# Mutating an antibody Fv against an MqsR family toxin

The antibody covered a patch of the target where a helix, a strand and nearby loops present a mix of hydrophobic and charged side chains. The target was a type II toxin-antitoxin system MqsR family toxin from Lactobacillaceae.

Target sequence: MEPIFSLIRLKNLVKNEQFVLVNRKAKHATPVTKELVKLIVADLSINDFVKVDKDRAFPSEYVWVYETTFGVKYYIKFKFKNDYTLVLFISFHEALY

Starting Fv: VH: EVQLVESGGGLVQPGGSLKLSCAASGFTFSDYYMNWVRQAPGKGLEWVARILSESNNYDTYYADSVKDRFTISRDDSKNTAYLQMNNLKTEDTAVYYCARDERRSGSGLEYWGQGTLVTVSS VL: QTVVTQEPSLTVSPGGTVTLTCGSSTGAVESYYLANWVQQKPGQAPRGLIGSTNNRISGTPARFSGSLLGGKAALTLSGVQPEDEAEYYCLLRTVDGMVFGGGTKLTVL

Here is the predicted structure of the unmutated complex.
Amino acid sequence: MEPIFSLIRLKNLVKNEQFVLVNRKAKHATPVTKELVKLIVADLSINDFVKVDKDRAFPSEYVWVYETTFGVKYYIKFKFKNDYTLVLFISFHEALY
Amino acid sequence: EVQLVESGGGLVQPGGSLKLSCAASGFTFSDYYMNWVRQAPGKGLEWVARILSESNNYDTYYADSVKDRFTISRDDSKNTAYLQMNNLKTEDTAVYYCARDERRSGSGLEYWGQGTLVTVSS
Amino acid sequence: QTVVTQEPSLTVSPGGTVTLTCGSSTGAVESYYLANWVQQKPGQAPRGLIGSTNNRISGTPARFSGSLLGGKAALTLSGVQPEDEAEYYCLLRTVDGMVFGGGTKLTVL
Repeated sequence: MEPIFSLIRLKNLVKNEQFVLVNRKAKHATPVTKELVKLIVADLSINDFVKVDKDRAFPSEYVWVYETTFGVKYYIKFKFKNDYTLVLFISFHEALY
Repeated sequence: EVQLVESGGGLVQPGGSLKLSCAASGFTFSDYYMNWVRQAPGKGLEWVARILSESNNYDTYYADSVKDRFTISRDDSKNTAYLQMNNLKTEDTAVYYCARDERRSGSGLEYWGQGTLVTVSS
Repeated sequence: QTVVTQEPSLTVSPGGTVTLTCGSSTGAVESYYLANWVQQKPGQAPRGLIGSTNNRISGTPARFSGSLLGGKAALTLSGVQPEDEAEYYCLLRTVDGMVFGGGTKLTVL
């Protein structure tokens, strides 16, 4: 799947609330809310695309990486689930580098 | 040096249509989101519509008060944004401003035009 | 639908300090990218003052500062000048677009 088509799919699923945040341990004081995710994803452009890799644990699945500035810089890592009907955000946090 | 110049305002009867233009200069127009904001006489500011850039697939957003009646568009080759207003109502009477959105970073409406007056009256 | 609430009017003496607030009906204003401030003087077009809560736009005097305070956005004017008499609008970004507050009329007496 080309990055532009995956980005369009991501935006549609997030707009329709079809996403899950994998919240491990909080690394900072401010966790990302669903509202913030919707706002940032709506503003994503193809120029924010970093890379796509195969998932090591699930080789038929792909992991997408974006970096964007929305006030501060964000690191975004996600995959599609349920035959591209759900977005799983593996990472969605302020970039600390 | 950034300039935004609105045009196309005027007097129109209820149910009529107008198309507003916002001519931009002094910056790379295609990199920015564009907004329309209106102000009824003696009232506060009301956000009307936003259009994103090409890299964001020109996505559009509308206030509920104008949804399905107004259409925002842009022509990056002409450095111009537009607001097509259909089925106008007396409550649409306002000065209409275009405003540049600093960028997708959420910096708000940094630069504004001087506005164009739309009067909807019998 | 999101409602953005501001004080309708405030009065401050020249040289004084005043804080304008901006609240959202949908919850606390906690992310810096949400809040923006716009100034409008009588008979003039609006101009941007502050974006992303505390980021002064070019040409905004240093006496204007923005912050998040108690779940609201705040605009603080320190050392107020007579030319600061204006209407101040808060603008919050939402998932459906943007919402202006009703504006605060600042009177400098």

All structures and effects here were computed rather than measured, with each outcome resting on how a structure prediction model rated the interface. Binder residues are marked HC (heavy chain) or LC (light chain), and unmarked residues are the target's. Numbering is sequential along each chain.

At the start, HC Y33 lay against D43, and HC N56 hydrogen-bonded to the backbone of D43 and L44. HC R104 formed a salt bridge with D48, and HC S105 shared a backbone hydrogen bond with G71. LC Y33 covered L36 and F70, while LC V95 met K38 and L39.

## 1. HC 33 and LC 93

The first design combined Y to R at HC position 33 with R to I at LC position 93. The tyrosine had rested on D43, and the arginine had grazed L39 and F70. The modelled interaction got weaker. No reliable pose emerged to show why.

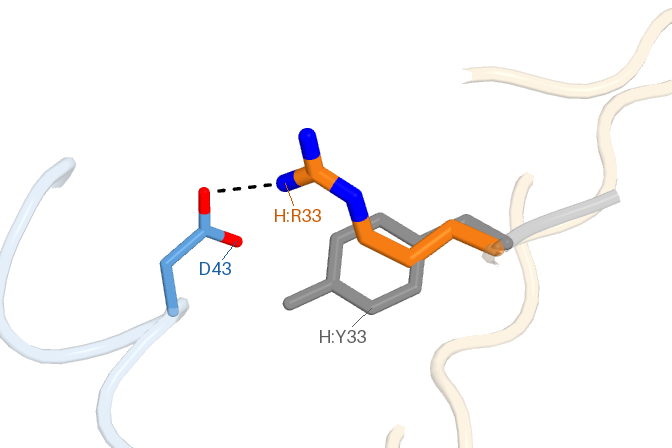
Y to R at HC position 33 near target D43, with the old side chain gray, the new one orange and the target blue. Throughout, dashed lines are the polar contacts of just the one model drawn; the text follows the consensus of the predictions, so the two can differ.

## 2. HC 52 and LC 35

The mutations were L to K at HC position 52, which had brushed A42 and D43, and A to I at LC position 35, which had no stable contact. The pair was predicted to be advantageous and became the running best.

HC K52 made a salt bridge with D43 and a hydrogen bond to the A42 backbone, while LC I35 stayed off the target. The lysine's amine therefore seemed the likelier cause, though it was not tested alone. Elsewhere, LC L34 settled against L39 and LC R93 against F70, while HC R104 lost its salt bridge and LC Y33 its packing with F70.

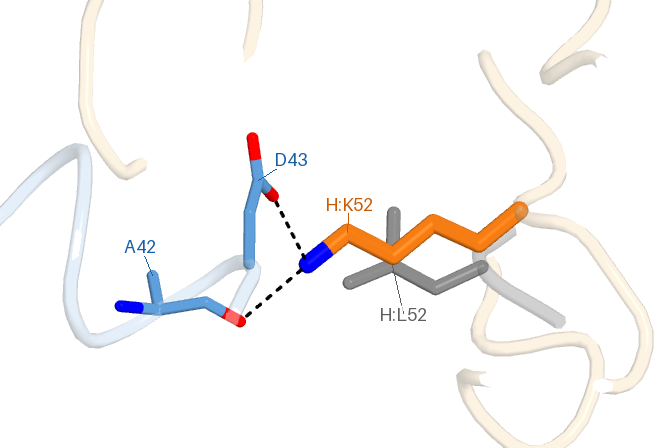
L to K at HC position 52, with target A42 and D43.

## 3. HC 33

Y to T at HC position 33 replaced the CDR-H1 ring lying on D43. By the model, this design was far less likely to bind. It could not be placed confidently, perhaps because threonine is too small to stand in for the ring.

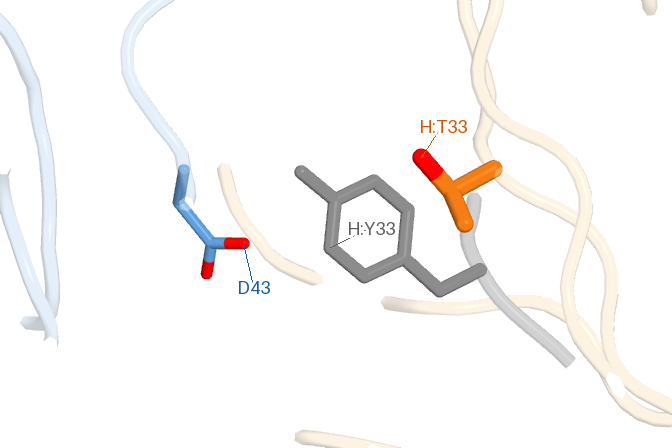
Y to T at HC position 33, beside target D43.

## 4. HC 33, HC 105 and LC 30

This design joined Y to N at HC position 33, S to H at HC position 105 and E to H at LC position 30. The tyrosine had packed against D43, while the serine had skimmed G71 and the glutamate T33. The modelled interaction got much weaker, with no dependable pose. Losing the ring was a plausible cause, but the mutations were not separated.

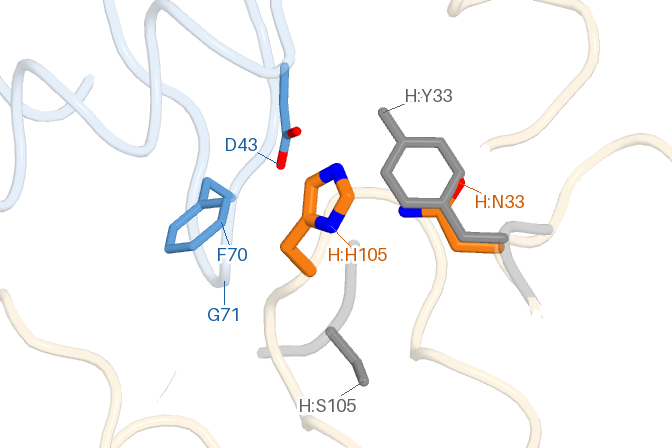
S to H at HC position 105 and Y to N at HC position 33, laid onto the earlier pose with target D43, F70 and G71.

## 5. LC 30 and LC 93

E to L at LC position 30 came with R to N at LC position 93. The glutamate had just reached T33, and the arginine had lain across L39 and F70. The pair was predicted to be tolerated, without gain, and was not kept. LC L30 had no lasting contact and LC N93 only brushed its neighbours, suggesting the arginine's packing was dispensable here.

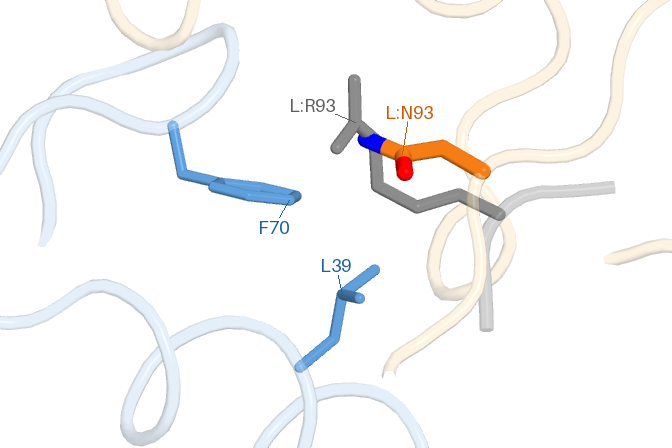
R to N at LC position 93, with target L39 and F70.

## 6. HC 104, LC 34 and LC 93

R to G at HC position 104 accompanied L to A at LC position 34 and R to I at LC position 93. HC R104 had leaned on T69 and bonded backbone to backbone with G71. Both LC residues had covered L39, and the arginine also F70.

The combination was predicted to be damaging. Glycine kept the backbone bond and LC Y33 regained F70, but T69 packing disappeared and both new LC residues scarcely reached L39. The cumulative loss of packing probably mattered.

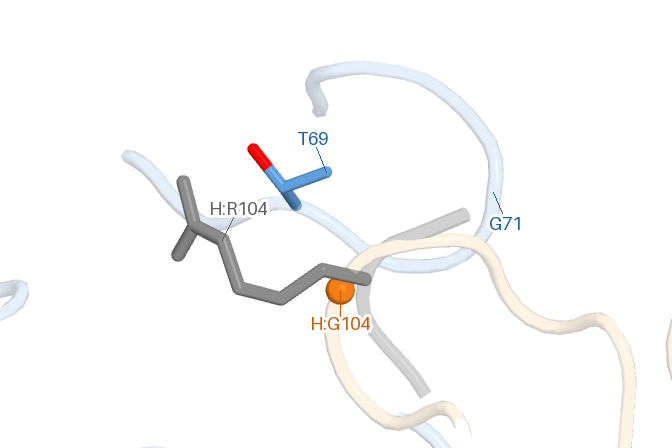
R to G at HC position 104, with target T69 and G71.

## 7. HC 105

S to I at HC position 105 enlarged a CDR-H3 residue in faint contact with G71. The modelled interaction weakened. Isoleucine touched G71 just as faintly and LC Y33 gained packing with F70, so the contacts did not explain the result.

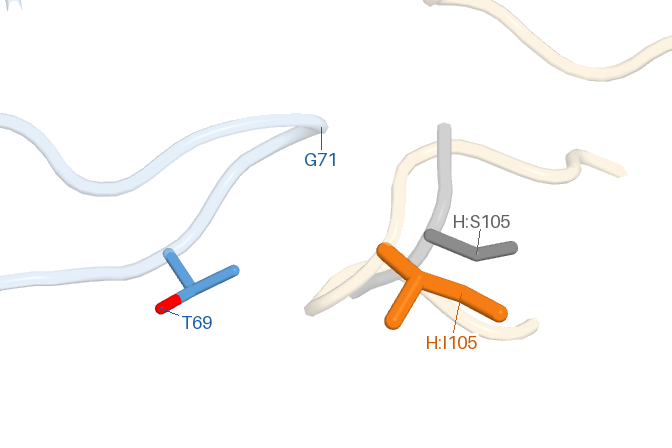
S to I at HC position 105, with target T69 and G71.

## 8. HC 104 and LC 31

R to S at HC position 104 altered the partner of T69 and G71, and S to L at LC position 31 replaced a residue grazing L36. Binding became less likely, by the model. HC S104 kept only glancing contacts, LC L31 had no steady partner, and LC R93 lost its packing with L39. A looser hold on the target's strand and loop may have contributed.

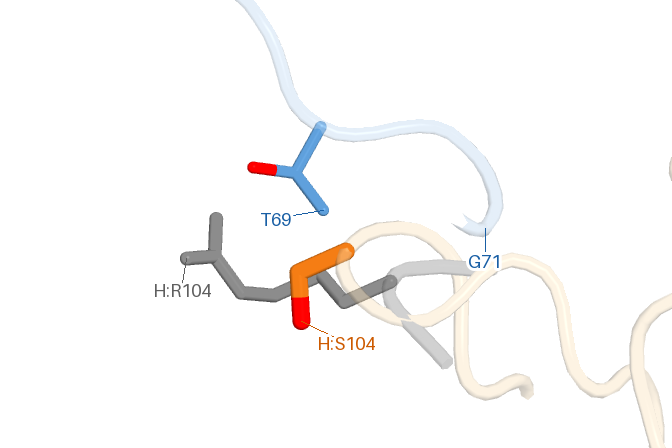
R to S at HC position 104, with target T69 and G71.

## 9. HC 33

Y to R at HC position 33, now alone, exchanged the ring on D43 for a positive side chain. It was predicted to be severely damaging, and no trustworthy pose was found. Opposite charge apparently could not replace aromatic packing here.

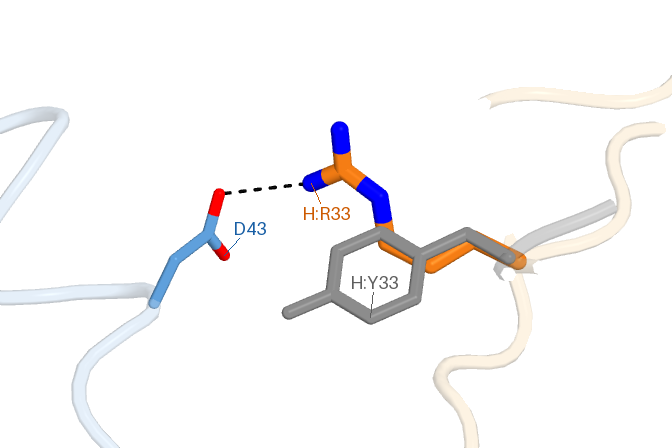
Y to R at HC position 33, next to target D43.

## 10. HC 33, HC 54 and LC 30

The mutations were Y to F at HC position 33, E to K at HC position 54 and E to T at LC position 30. HC Y33 had rested on D43, HC E54 had no steady partner, and LC E30 had skimmed T33. The modelled interaction got stronger, and all three entered the running best.

HC F33 still lay on D43, suggesting the hydroxyl was unnecessary. HC K54 made no stable contact, and LC T30 brushed T33 and E35. HC N56 gained packing with D43, and LC Y33 with G71. Removing two negative charges may have suited this partly acidic surface, but no single mutation could be credited.

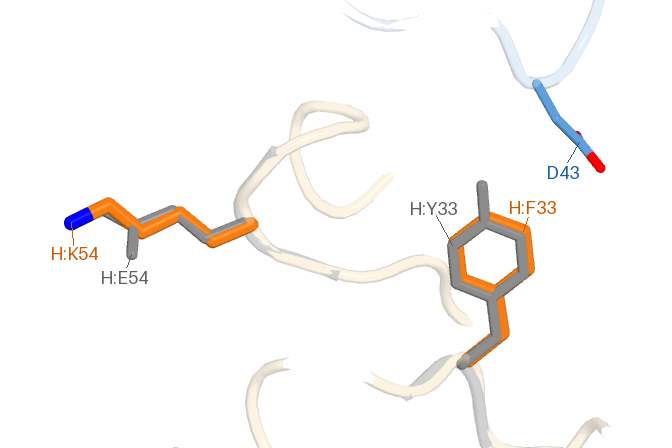
Y to F at HC position 33 and E to K at HC position 54, with target D43.

## 11. HC 105

S to T at HC position 105 added a methyl group to the residue grazing G71. The modelled interaction was about unchanged, and serine stayed. Threonine made the same light contact, and perhaps fitted better than isoleucine because it is small and polar.

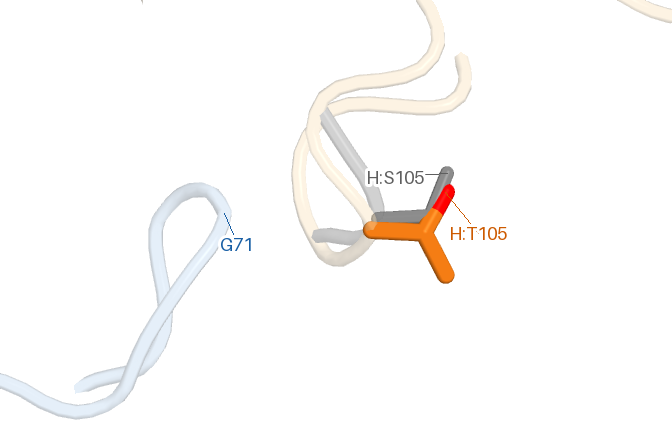
S to T at HC position 105, beside target G71.

## 12. HC 106 and LC 95

G to A at HC position 106 was paired with V to A at LC position 95. The glycine had just reached G71, and the valine had sat against K38 and L39. The model rated this design less likely to bind. HC A106 gained packing with F70, but LC A95 only skimmed the helix, and HC R103 lost a backbone hydrogen bond to G71. Shortening the valine was one plausible cause.

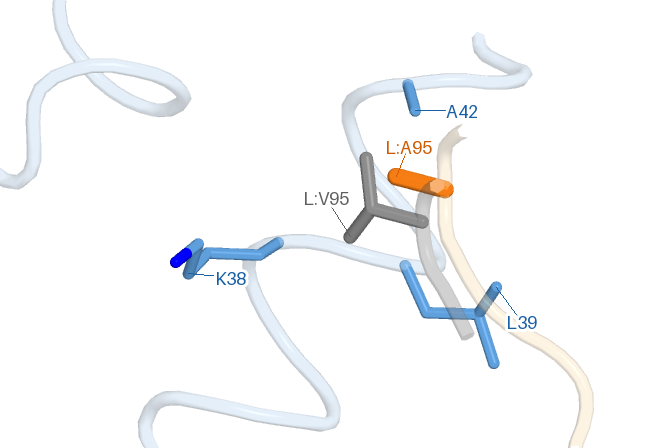
V to A at LC position 95, with target K38, L39 and A42.

## 13. LC 30

T to R at LC position 30 changed a CDR-L1 residue lightly touching T33 and E35. The modelled interaction became far weaker. Arginine only grazed T33, while HC N56 lost its hydrogen bond and packing with D43, and HC R103 its bond to G71. These losses on the other chain suggested that the long, charged side chain shifted the docking.

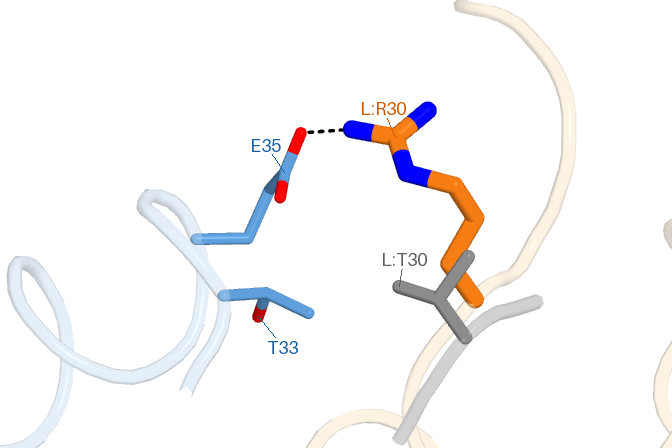
T to R at LC position 30, with target T33 and E35.

## 14. LC 98

M to F at LC position 98 replaced a CDR-L3 residue without stable target contact. The mutation was predicted to be advantageous and joined the running best. Phenylalanine also stayed off the target, and HC R103 lost its backbone bond to G71. The contacts left the gain unexplained, though better internal packing was possible.

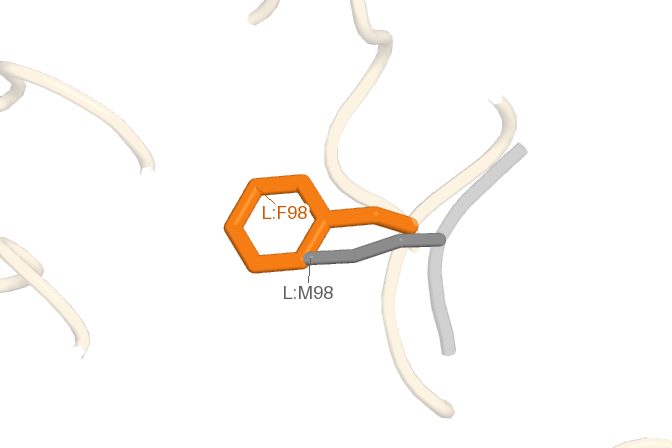
M to F at LC position 98, with no target residue close enough to draw.

## 15. HC 103

R to S at HC position 103 shortened a CDR-H3 side chain spanning D43 and F70. By the model, binding became much less likely. Serine merely brushed D43, T69, F70 and G71. New salt bridges from HC R50 to D43 and HC R104 to D48 did not compensate, suggesting that the long side chain's packing mattered more.

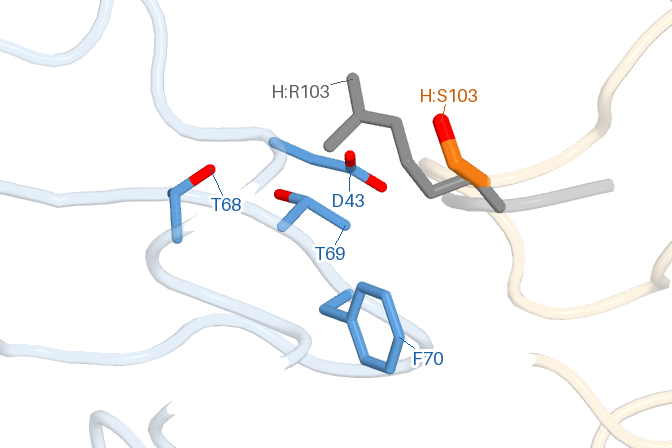
R to S at HC position 103, with target D43, T68, T69 and F70.

## 16. HC 55 and HC 104

S to K at HC position 55 came with R to Y at HC position 104. The serine had skimmed S45 and N47, and the arginine had engaged T69 and G71. The pair was predicted to be damaging. Lysine added no contacts, while tyrosine kept the G71 backbone bond but lost the T69 packing, a possible reason for the decline.

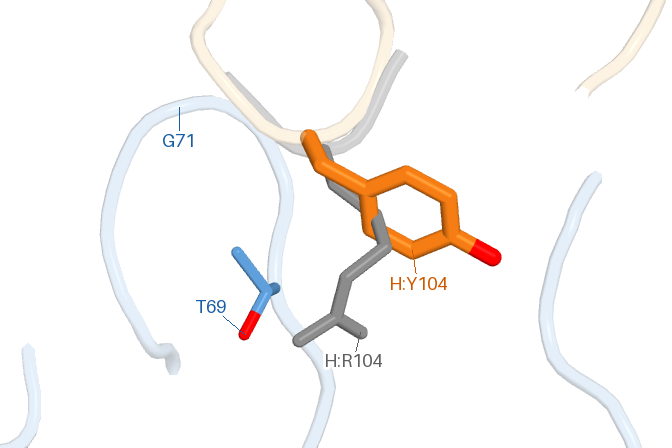
R to Y at HC position 104, with target T69 and G71.

## 17. HC 55

S to N at HC position 55 changed the CDR-H2 residue grazing S45 and N47. It was predicted to be tolerated, and the running best stood. Asparagine hydrogen-bonded to N47 without evident benefit, perhaps because such a bond only replaces one to water.

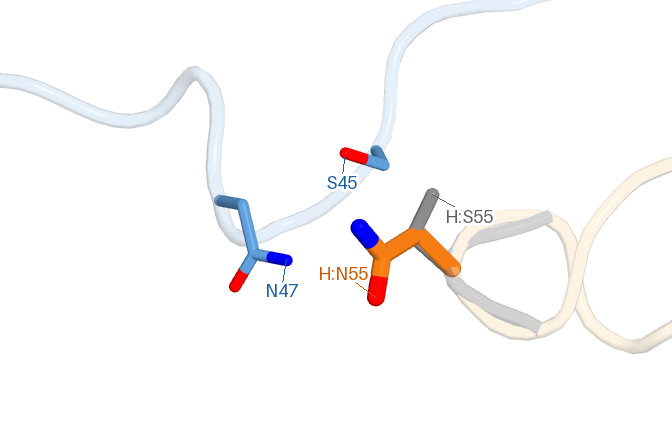
S to N at HC position 55, with target S45 and N47.

## The best design and what the predictions favored

Design 14 was best overall, carrying HC F33, HC K52, HC K54, LC T30, LC I35 and LC F98. Its modelled interaction was far stronger than that of the starting design, although confidence in the interface was only moderate.

Final Fv: VH: EVQLVESGGGLVQPGGSLKLSCAASGFTFSDYFMNWVRQAPGKGLEWVARIKSKSNNYDTYYADSVKDRFTISRDDSKNTAYLQMNNLKTEDTAVYYCARDERRSGSGLEYWGQGTLVTVSS VL: QTVVTQEPSLTVSPGGTVTLTCGSSTGAVTSYYLINWVQQKPGQAPRGLIGSTNNRISGTPARFSGSLLGGKAALTLSGVQPEDEAEYYCLLRTVDGFVFGGGTKLTVL

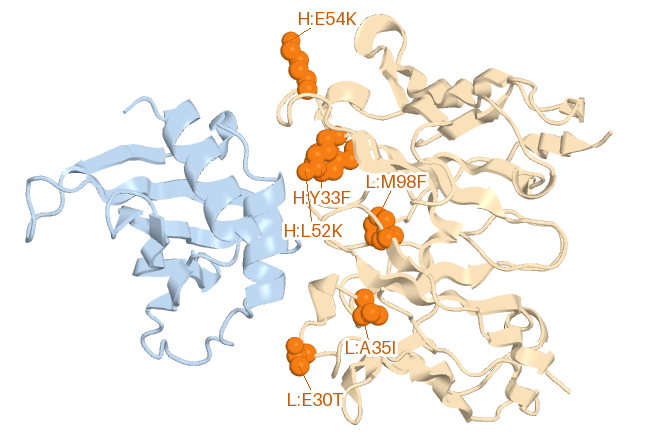
The final complex, with the target pale blue, the binder pale orange and side chains that differ from the start as orange spheres.

The predictions favored surrounding D43 with an aromatic ring at HC 33, a lysine at HC 52 that also reached the A42 backbone, and an asparagine at HC 56. Long arginine side chains suited HC 103, between D43 and F70, and HC 104, along T69 and G71. LC L34 and LC V95 supplied hydrophobic packing on L39, and LC Y33 covered F70, G71 and V72. LC R93 also met L39 and F70 but appeared more replaceable.

The clearest things to avoid, by the model, were threonine or arginine at HC 33, serine at HC 103 and arginine at LC 30, followed by isoleucine at HC 105. Replacing HC R104 or trimming LC L34 or LC V95 was also disfavored, though each was tested only in combination. Overall, the predictions favored keeping close packing around D43, L39 and F70 over adding polar contacts at its expense.